# Mutating a minibinder against a Vibrio anti-anti-sigma factor

The target is an anti-anti-sigma factor from Vibrio, or possibly one domain of it.

Target sequence: MFTLNESLDISNVVDCKVQYQEWLQQATPLVIDATHVSRVDAAGIQLLVSFVESARLAERDIRLENISEALQEGIDVLGLERWFMESQDATRKT

Starting binder: SEEEEEIAEILRAMAELLESPENQRRVARRLRRLIRRARSRRARALAKSYLALVEALDDEESVEEYEKSFDETARELAEIRAEEN

Here is the predicted structure of the unmutated complex.
Amino acid sequence: MFTLNESLDISNVVDCKVQYQEWLQQATPLVIDATHVSRVDAAGIQLLVSFVESARLAERDIRLENISEALQEGIDVLGLERWFMESQDATRKT
Amino acid sequence: SEEEEEIAEILRAMAELLESPENQRRVARRLRRLIRRARSRRARALAKSYLALVEALDDEESVEEYEKSFDETARELAEIRAEEN
């Protein structure tokens, strides 16, 4: 299990990028814990969605768990829920 | 849909960046092309915002200069979403 930083924002995106590059090299399933995410901005969310989609394009099973309200609201504002929700919806099959 | 395919192309470009840091200039060039050619307002706004992200990742000392760009993108995307509903 891999844990997201408390801050997913412009001040932290370089560190997040390094983390995501390392996680993309790990064995599947990639289980990502969002429990601690409390501060987000557009840059942090954009990078997170890019990471999730990169794993999916490589046909890697990725799941995000414990999505915070702040994170979900940020994804919704950017209109990226479709690319994010597909990895989260255990009841949907597409 | 054309919008979904355009956004997917943005995310494919970003996947190349996450694959290797050496791809950064090529990814920026792809995003600039998407900005010029995108038919969807939402995809074009996202492409501009993703280009700003790529540039911020390259220029760590100037990260505050990009913060306003991301805030403006979030507002523009919310406006587009409201207009489409």

All structures and binding effects here are computed predictions, not measurements.

1. Binder Leu53 lies against target Val13, Gln46 and Leu47, Glu60 against target Val14, and Val63 against target Ile10. With Leu53 to Phe, Glu60 to Asp and Val63 to Asn, would the binder be predicted to lose grip? Yes, it would. Phe53 adds target Ala43 and Asn63 stays on Ile10, but the shorter Asp60 loses contact. A polar amide may suit Ile10 poorly. The starting design remains the parent sequence, the best so far, on which each step builds.

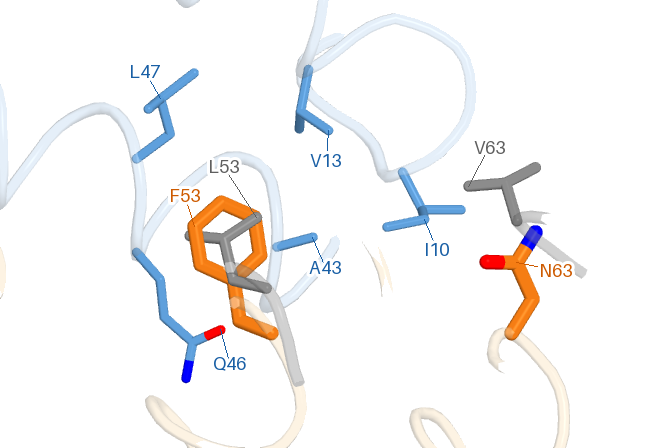
Leu53 to Phe and Val63 to Asn near target Ile10, Val13, Ala43, Gln46 and Leu47, with old side chains gray, new ones orange and target residues blue. These views use one predicted model apiece and draw its polar contacts as dashes; the text goes by what most predictions agree on, which may be fewer bonds.

2. In a binder loop, Ala56 grazes target Ile10, while Leu57 rests on target Val13, Val14 and Lys17. Do Ala56 to Val and Leu57 to Ala improve or spoil predicted binding? They improve it. Val56 packs against Ile10, Ala57 only brushes Val14, and the backbones of binder residues 53, 54 and 56 now hydrogen-bond to Lys17. Moving bulk from 57 to 56 may let the loop settle around that lysine. This pair enters the parent sequence.

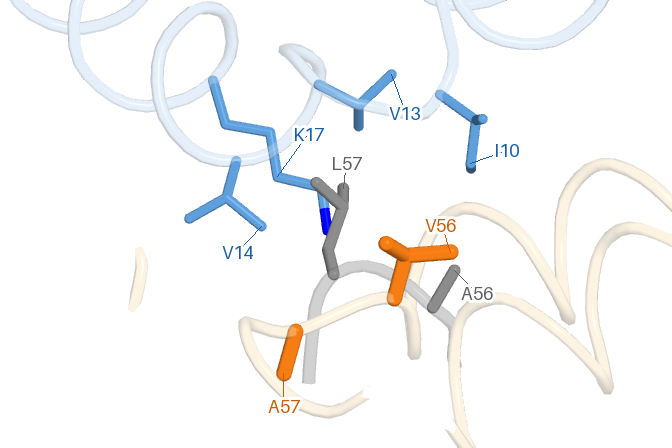
Ala56 to Val and Leu57 to Ala beside target Ile10, Val13, Val14 and Lys17.

3. Binder Met14 touches target Ser50, Tyr50 packs against target Gln46 and hydrogen-bonds to its backbone, and Val56 covers target Ile10. Tighter or looser predicted binding after Met14 to His, Tyr50 to Asn and Val56 to Tyr? Much looser. His14 hydrogen-bonds to Ser50 and Tyr56 adds target Val13, but Asn50 hardly reaches Gln46 and the bonds to target Lys17 vanish. Those losses probably outweigh the gains. The parent sequence stands.

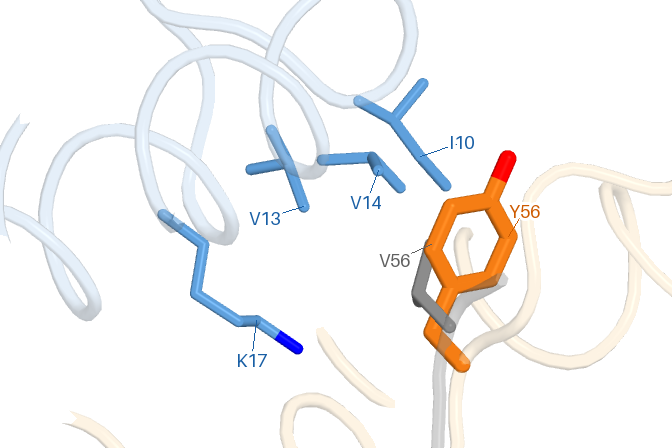
Val56 to Tyr beside target Ile10, Val13, Val14 and Lys17.

4. Binder Tyr50 holds target Gln46, and Leu53 sits among target Val13, Ala43, Gln46 and Leu47. Would Tyr50 to Leu with Leu53 to Asp weaken the modelled grip? Yes, severely, and no reliable bound arrangement emerges. Leucine has no hydroxyl to offer, and burying aspartate's charge among nonpolar residues is likely costly. Neither mutation is kept.

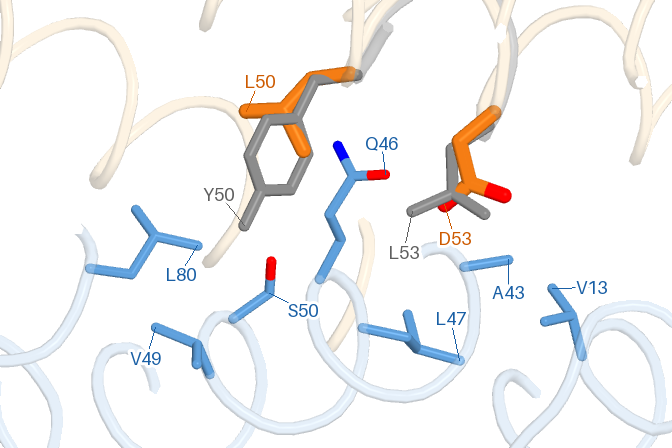
Tyr50 to Leu and Leu53 to Asp, laid onto the parent's pose near target Val13, Gln46 and Leu47.

5. Binder Asp58 skims target Val14, and Val63 contacts target Ile10. Are Asp58 to Thr and Val63 to Tyr expected to help or harm binding? They harm it greatly. Tyr63 still meets Ile10 and Thr58 grazes target Lys17, but binder residues 53, 54 and 56 lose their bonds to that lysine, while Ala57 gains one. Either mutation may shift the loop. Both are dropped.

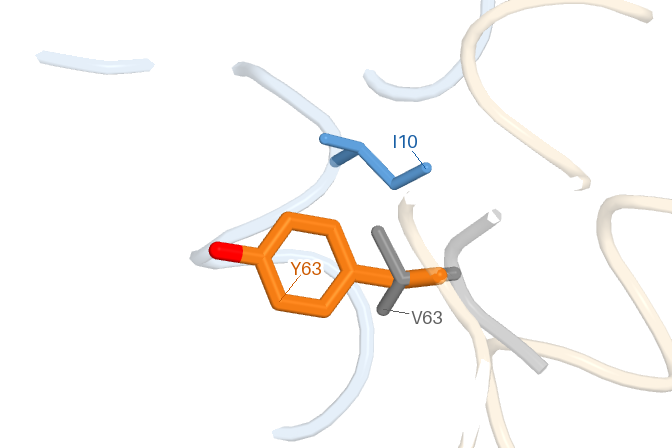
Val63 to Tyr next to target Ile10.

6. Binder Pro21 rests on target Gln21, Tyr50 bonds to target Gln46, and Ala57 brushes target Val14. Is computed binding stronger or weaker after Pro21 to Asn, Tyr50 to Ser and Ala57 to Ile? Far weaker. Asn21 hydrogen-bonds to target Lys17 and Gln21, and Ile57 leans on Lys17, displacing or accompanying the loss of binder Leu53's bond there. Ser50 scarcely meets Gln46, its hydroxyl presumably on too short a side chain. The parent sequence is unchanged.

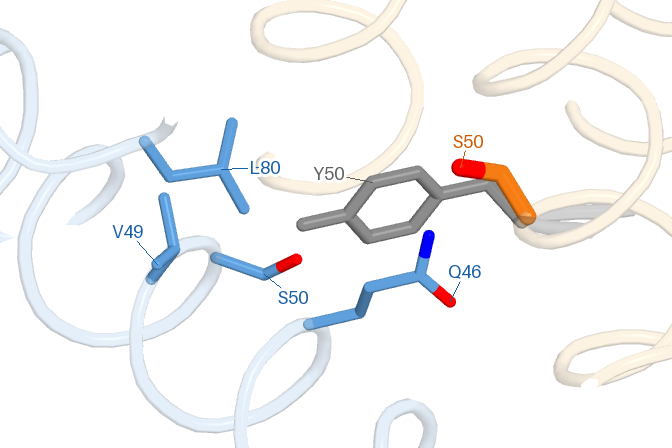
Tyr50 to Ser near target Gln46, Val49, Ser50 and Leu80.

7. Binder Ala8 touches target Trp83, Leu11 nestles against target Val49, Glu53 and Trp83, and Ser49 hydrogen-bonds to target Gln46. If Ala8 to Asp, Leu11 to His and Ser49 to Arg were made, would the predicted grip loosen? Yes, greatly. Asp8 loses contact, His11 retains only Glu53, and Arg49 touches Gln46 without the hydrogen bond. Polar groups seem poor partners for the Val49 and Trp83 patch. None is carried forward.

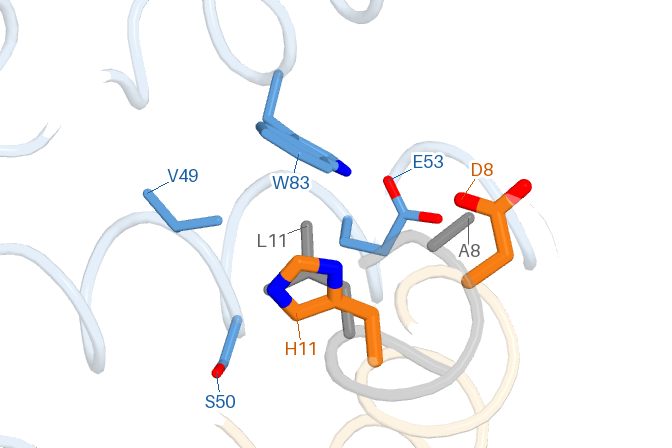
Ala8 to Asp and Leu11 to His near target Val49, Glu53 and Trp83.

8. Binder Ser20 and Asp58 lightly touch target Gln21 and Val14, respectively, while Phe70 lies on target Ala42 and Leu78. Do Ser20 to Val, Asp58 to Phe and Phe70 to Val improve or spoil modelled binding? They spoil it badly. Phe58 spreads over target Val13, Val14, Lys17 and Leu47, but binder Leu53 loses Leu47 and its bond to Lys17, suggesting that the ring intrudes. Val70 gives up Leu78, and Val20 makes no lasting contact. The parent sequence stays.

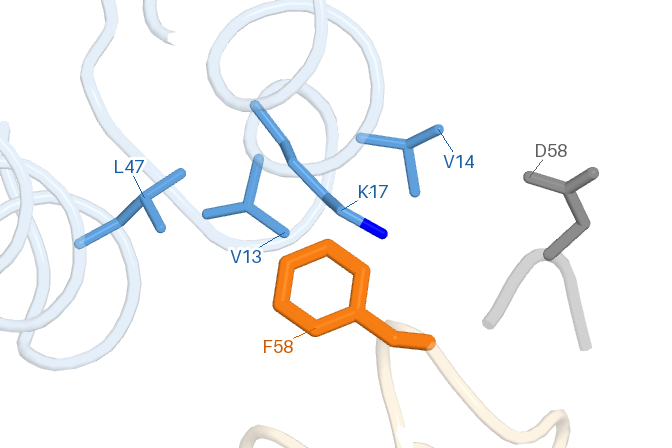
Asp58 to Phe by target Val13, Val14, Lys17 and Leu47, with the old binder laid onto the new pose.

9. Binder Leu11 contacts target Val49, Glu53 and Trp83, Pro21 meets target Gln21, and Leu77 grazes target Leu78. Tighter or looser in prediction after Leu11 to Ile, Pro21 to Glu and Leu77 to Asn? Much looser. Ile11 keeps the same partners, Glu21 and Asn77 touch the target only faintly, and binder Leu53 and Val54 lose their bonds to target Lys17. The contacts single out no culprit, and all three are discarded.

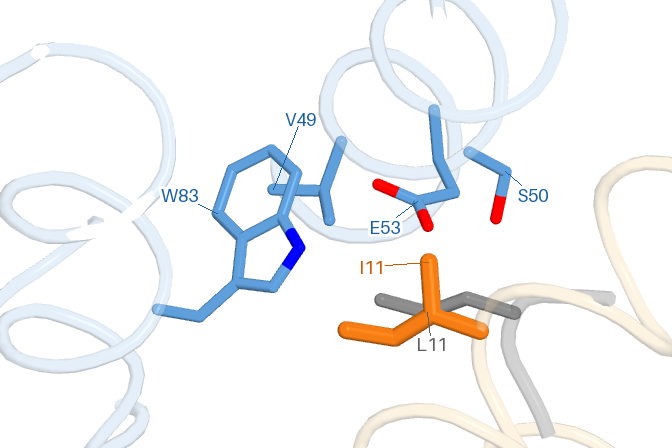
Leu11 to Ile among target Val49, Ser50, Glu53 and Trp83.

10. Binder Ile7 lies on target Trp83, and the backbone of Val54 bonds to target Lys17. Would Ile7 to Val with Val54 to Leu be expected to cost grip? Yes, it would. Val7 still reaches Trp83, but residues 53, 54 and 56 all lose their bonds to Lys17. Even conservative mutations may disturb this backbone fit. The parent sequence is retained.

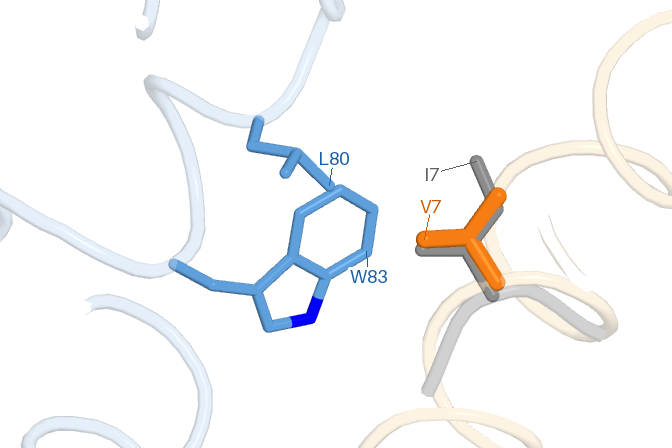
Ile7 to Val near target Leu80 and Trp83.

11. Binder Leu11 covers target Val49, Glu53 and Trp83, and Asp58 skims target Val14. Is predicted binding helped or hurt by Leu11 to Arg and Asp58 to Gly? It is hurt badly. Arg11 loses Val49 and forms no salt bridge with Glu53, binder Ile7 leaves Trp83, and Gly58 has no steady partner. A charge probably fits this largely nonpolar patch poorly, and glycine may slacken the loop. Neither is adopted.

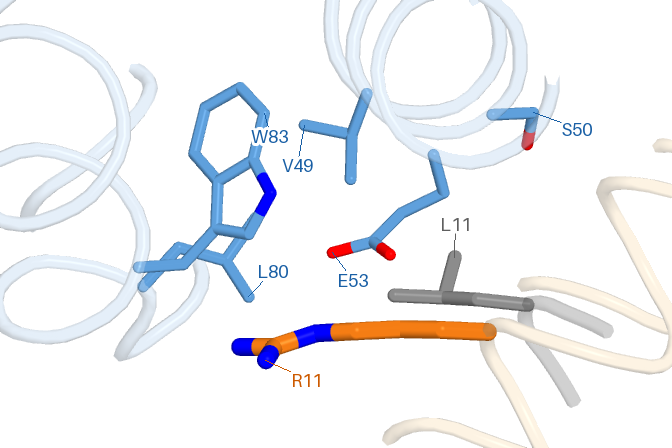
Leu11 to Arg near target Val49, Glu53, Leu80 and Trp83.

12. Binder Leu18 sits against target Gln21, Leu24, Ser50 and Phe51, and Leu53 against target Val13, Ala43, Gln46 and Leu47. Stronger or weaker modelled binding after Leu18 to Lys and Leu53 to Ile? Far weaker, with no trustworthy pose to inspect. Lysine would bring a charge to a partly oily site, and isoleucine's branching near the backbone may not fit where leucine does. The parent sequence holds.

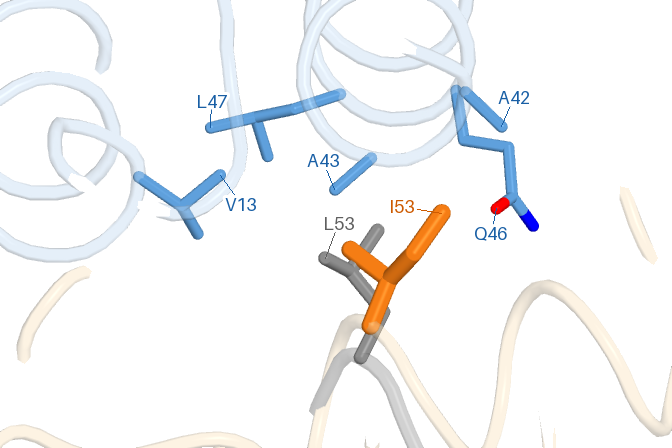
Leu53 to Ile, laid onto the parent's pose near target Val13, Ala43, Gln46 and Leu47.

13. Binder Ile7 touches target Trp83, and Leu18 contacts target Gln21, Leu24, Ser50 and Phe51. Would Ile7 to Val plus Leu18 to Gln loosen the computed grip? Yes, it would. Val7 keeps Trp83, while Gln18 stays on Phe51 and hydrogen-bonds to target Ser50 and Ser54 but loses Gln21 and Leu24. The new bonds may not repay the lost packing, though Val7, shared with step 10, could be responsible. Both are set aside.

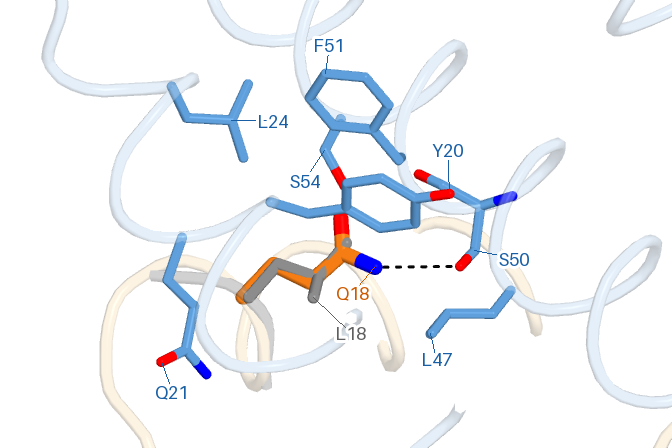
Leu18 to Gln among target Gln21, Leu24, Ser50, Phe51 and Ser54.

14. Binder Glu4 forms a salt bridge with target Arg82, Ala74 has no steady target contact, and Leu77 grazes target Leu78. Do Glu4 to Ala, Ala74 to Asp and Leu77 to Phe improve or spoil predicted binding? They improve it. Ala4 trades the salt bridge for contact with target Trp83, Phe77 settles on Leu78, and Asp74 stays clear of the target. Better nonpolar packing plausibly outweighs the ion pair, though no mutation is tested alone. All three join the parent sequence.

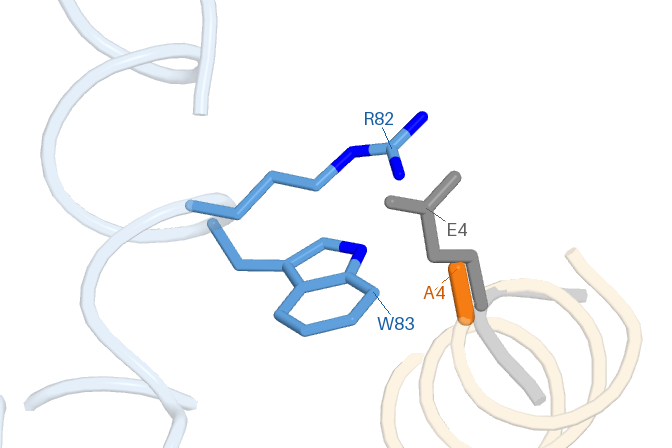
Glu4 to Ala beside target Arg82 and Trp83.

15. Binder Tyr50 hydrogen-bonds to the backbone of target Gln46, and Phe77 rests on target Leu78. Tighter or looser predicted binding after Tyr50 to Phe and Phe77 to Leu? Much looser. Both keep their packing partners, but Phe50 cannot make the hydrogen bond, and binder Ala4, Ile7 and Ala8 all leave target Trp83. The missing hydroxyl is a likely cause, although undoing Phe77 may contribute. The parent sequence is kept.

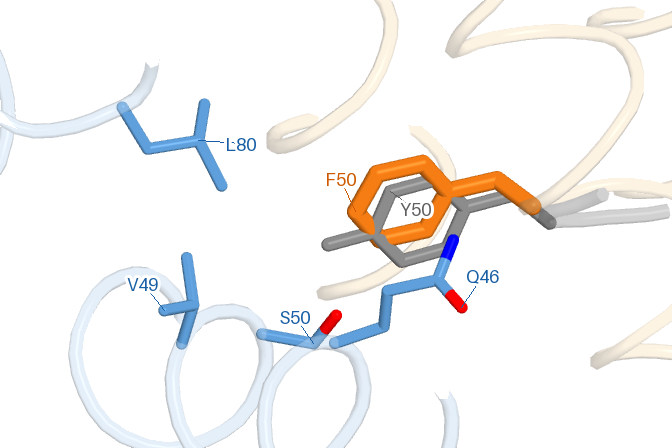
Tyr50 to Phe near target Gln46, Val49, Ser50 and Leu80.

16. Binder Tyr50 holds target Gln46, Val56 covers target Ile10 and Val13 while bonding to Lys17, and Lys68 has no regular target partner. With Tyr50 to Ala, Val56 to Pro and Lys68 to Glu, would the modelled grip slip? Yes, drastically, leaving no dependable pose. Alanine removes both ring and hydroxyl, and proline may bend the loop away from Lys17. None is retained.

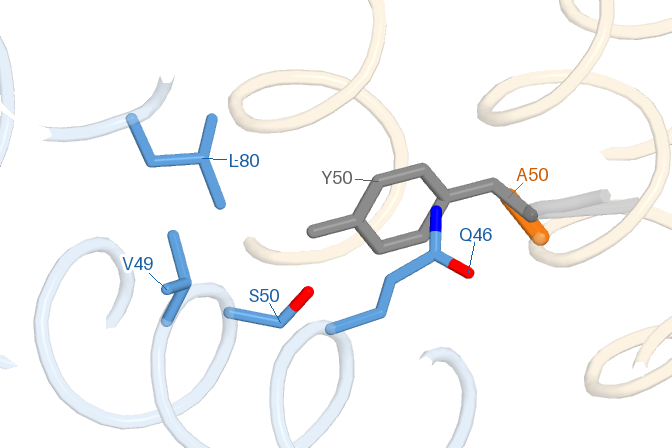
Tyr50 to Ala near target Gln46, Val49, Ser50 and Leu80.

17. Binder Ala4 touches target Trp83, Met14 meets target Ser50, and Ala57 brushes target Val14. Are Ala4 to Glu, Met14 to Glu and Ala57 to Leu expected to help or harm binding? They harm it greatly. Glu4 regains the salt bridge to target Arg82, and Leu57 again covers target Val13, Val14 and Lys17. However, Glu14 hardly touches Ser50, and binder Ile7 and Ala8 leave Trp83. The restored contacts apparently cannot offset this lost packing, and the parent sequence stands.

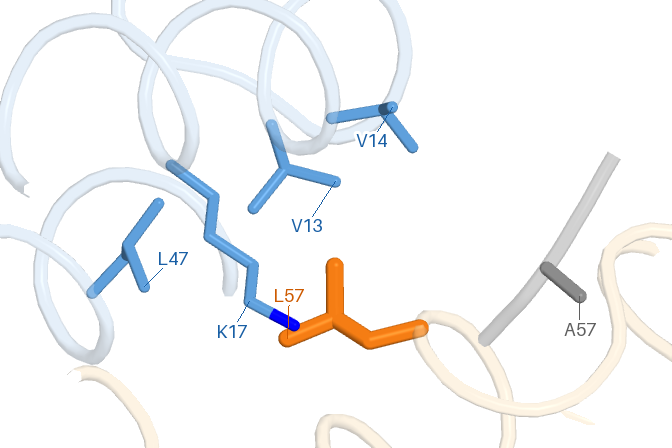
Ala57 to Leu by target Val13, Val14, Lys17 and Leu47, with the old binder laid onto the new pose.

The best design comes from step 14 and carries Glu4 to Ala, Ala56 to Val, Leu57 to Ala, Ala74 to Asp and Leu77 to Phe. Its interface is modelled with confidence, and it is predicted to bind far better than the starting binder.

Final binder: SEEAEEIAEILRAMAELLESPENQRRVARRLRRLIRRARSRRARALAKSYLALVEVADDEESVEEYEKSFDETDREFAEIRAEEN

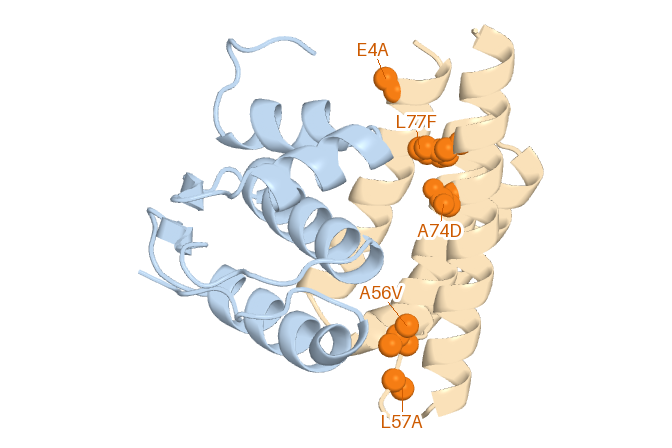
The final complex, with the target pale blue, the binder pale orange and side chains that differ from the start as orange spheres.

Since mutations always came in groups, the preferences at single positions are inferences. The predictions favor nonpolar cover for target Trp83 and Val49 from binder Ala4, Ile7, Ala8 and Leu11, with Met14 and Leu18 over target Ser50 and Phe51. At the center they favor Tyr50, whose ring and hydroxyl engage target Gln46, and Leu53 against target Val13, Ala43 and Leu47. Every variant replacing either fared worse. Binder Ser49 and Tyr66 also hydrogen-bond to Gln46.

They also favor compact Val56 and Val63 on target Ile10, a small Ala57, a backbone placed to bond with target Lys17, and aromatic Phe70 and Phe77 on target Leu78. They disfavor polar or charged side chains at binder positions 11, 18 and 53, extra bulk at 56 to 58, and giving up nonpolar packing to gain a hydrogen bond or salt bridge.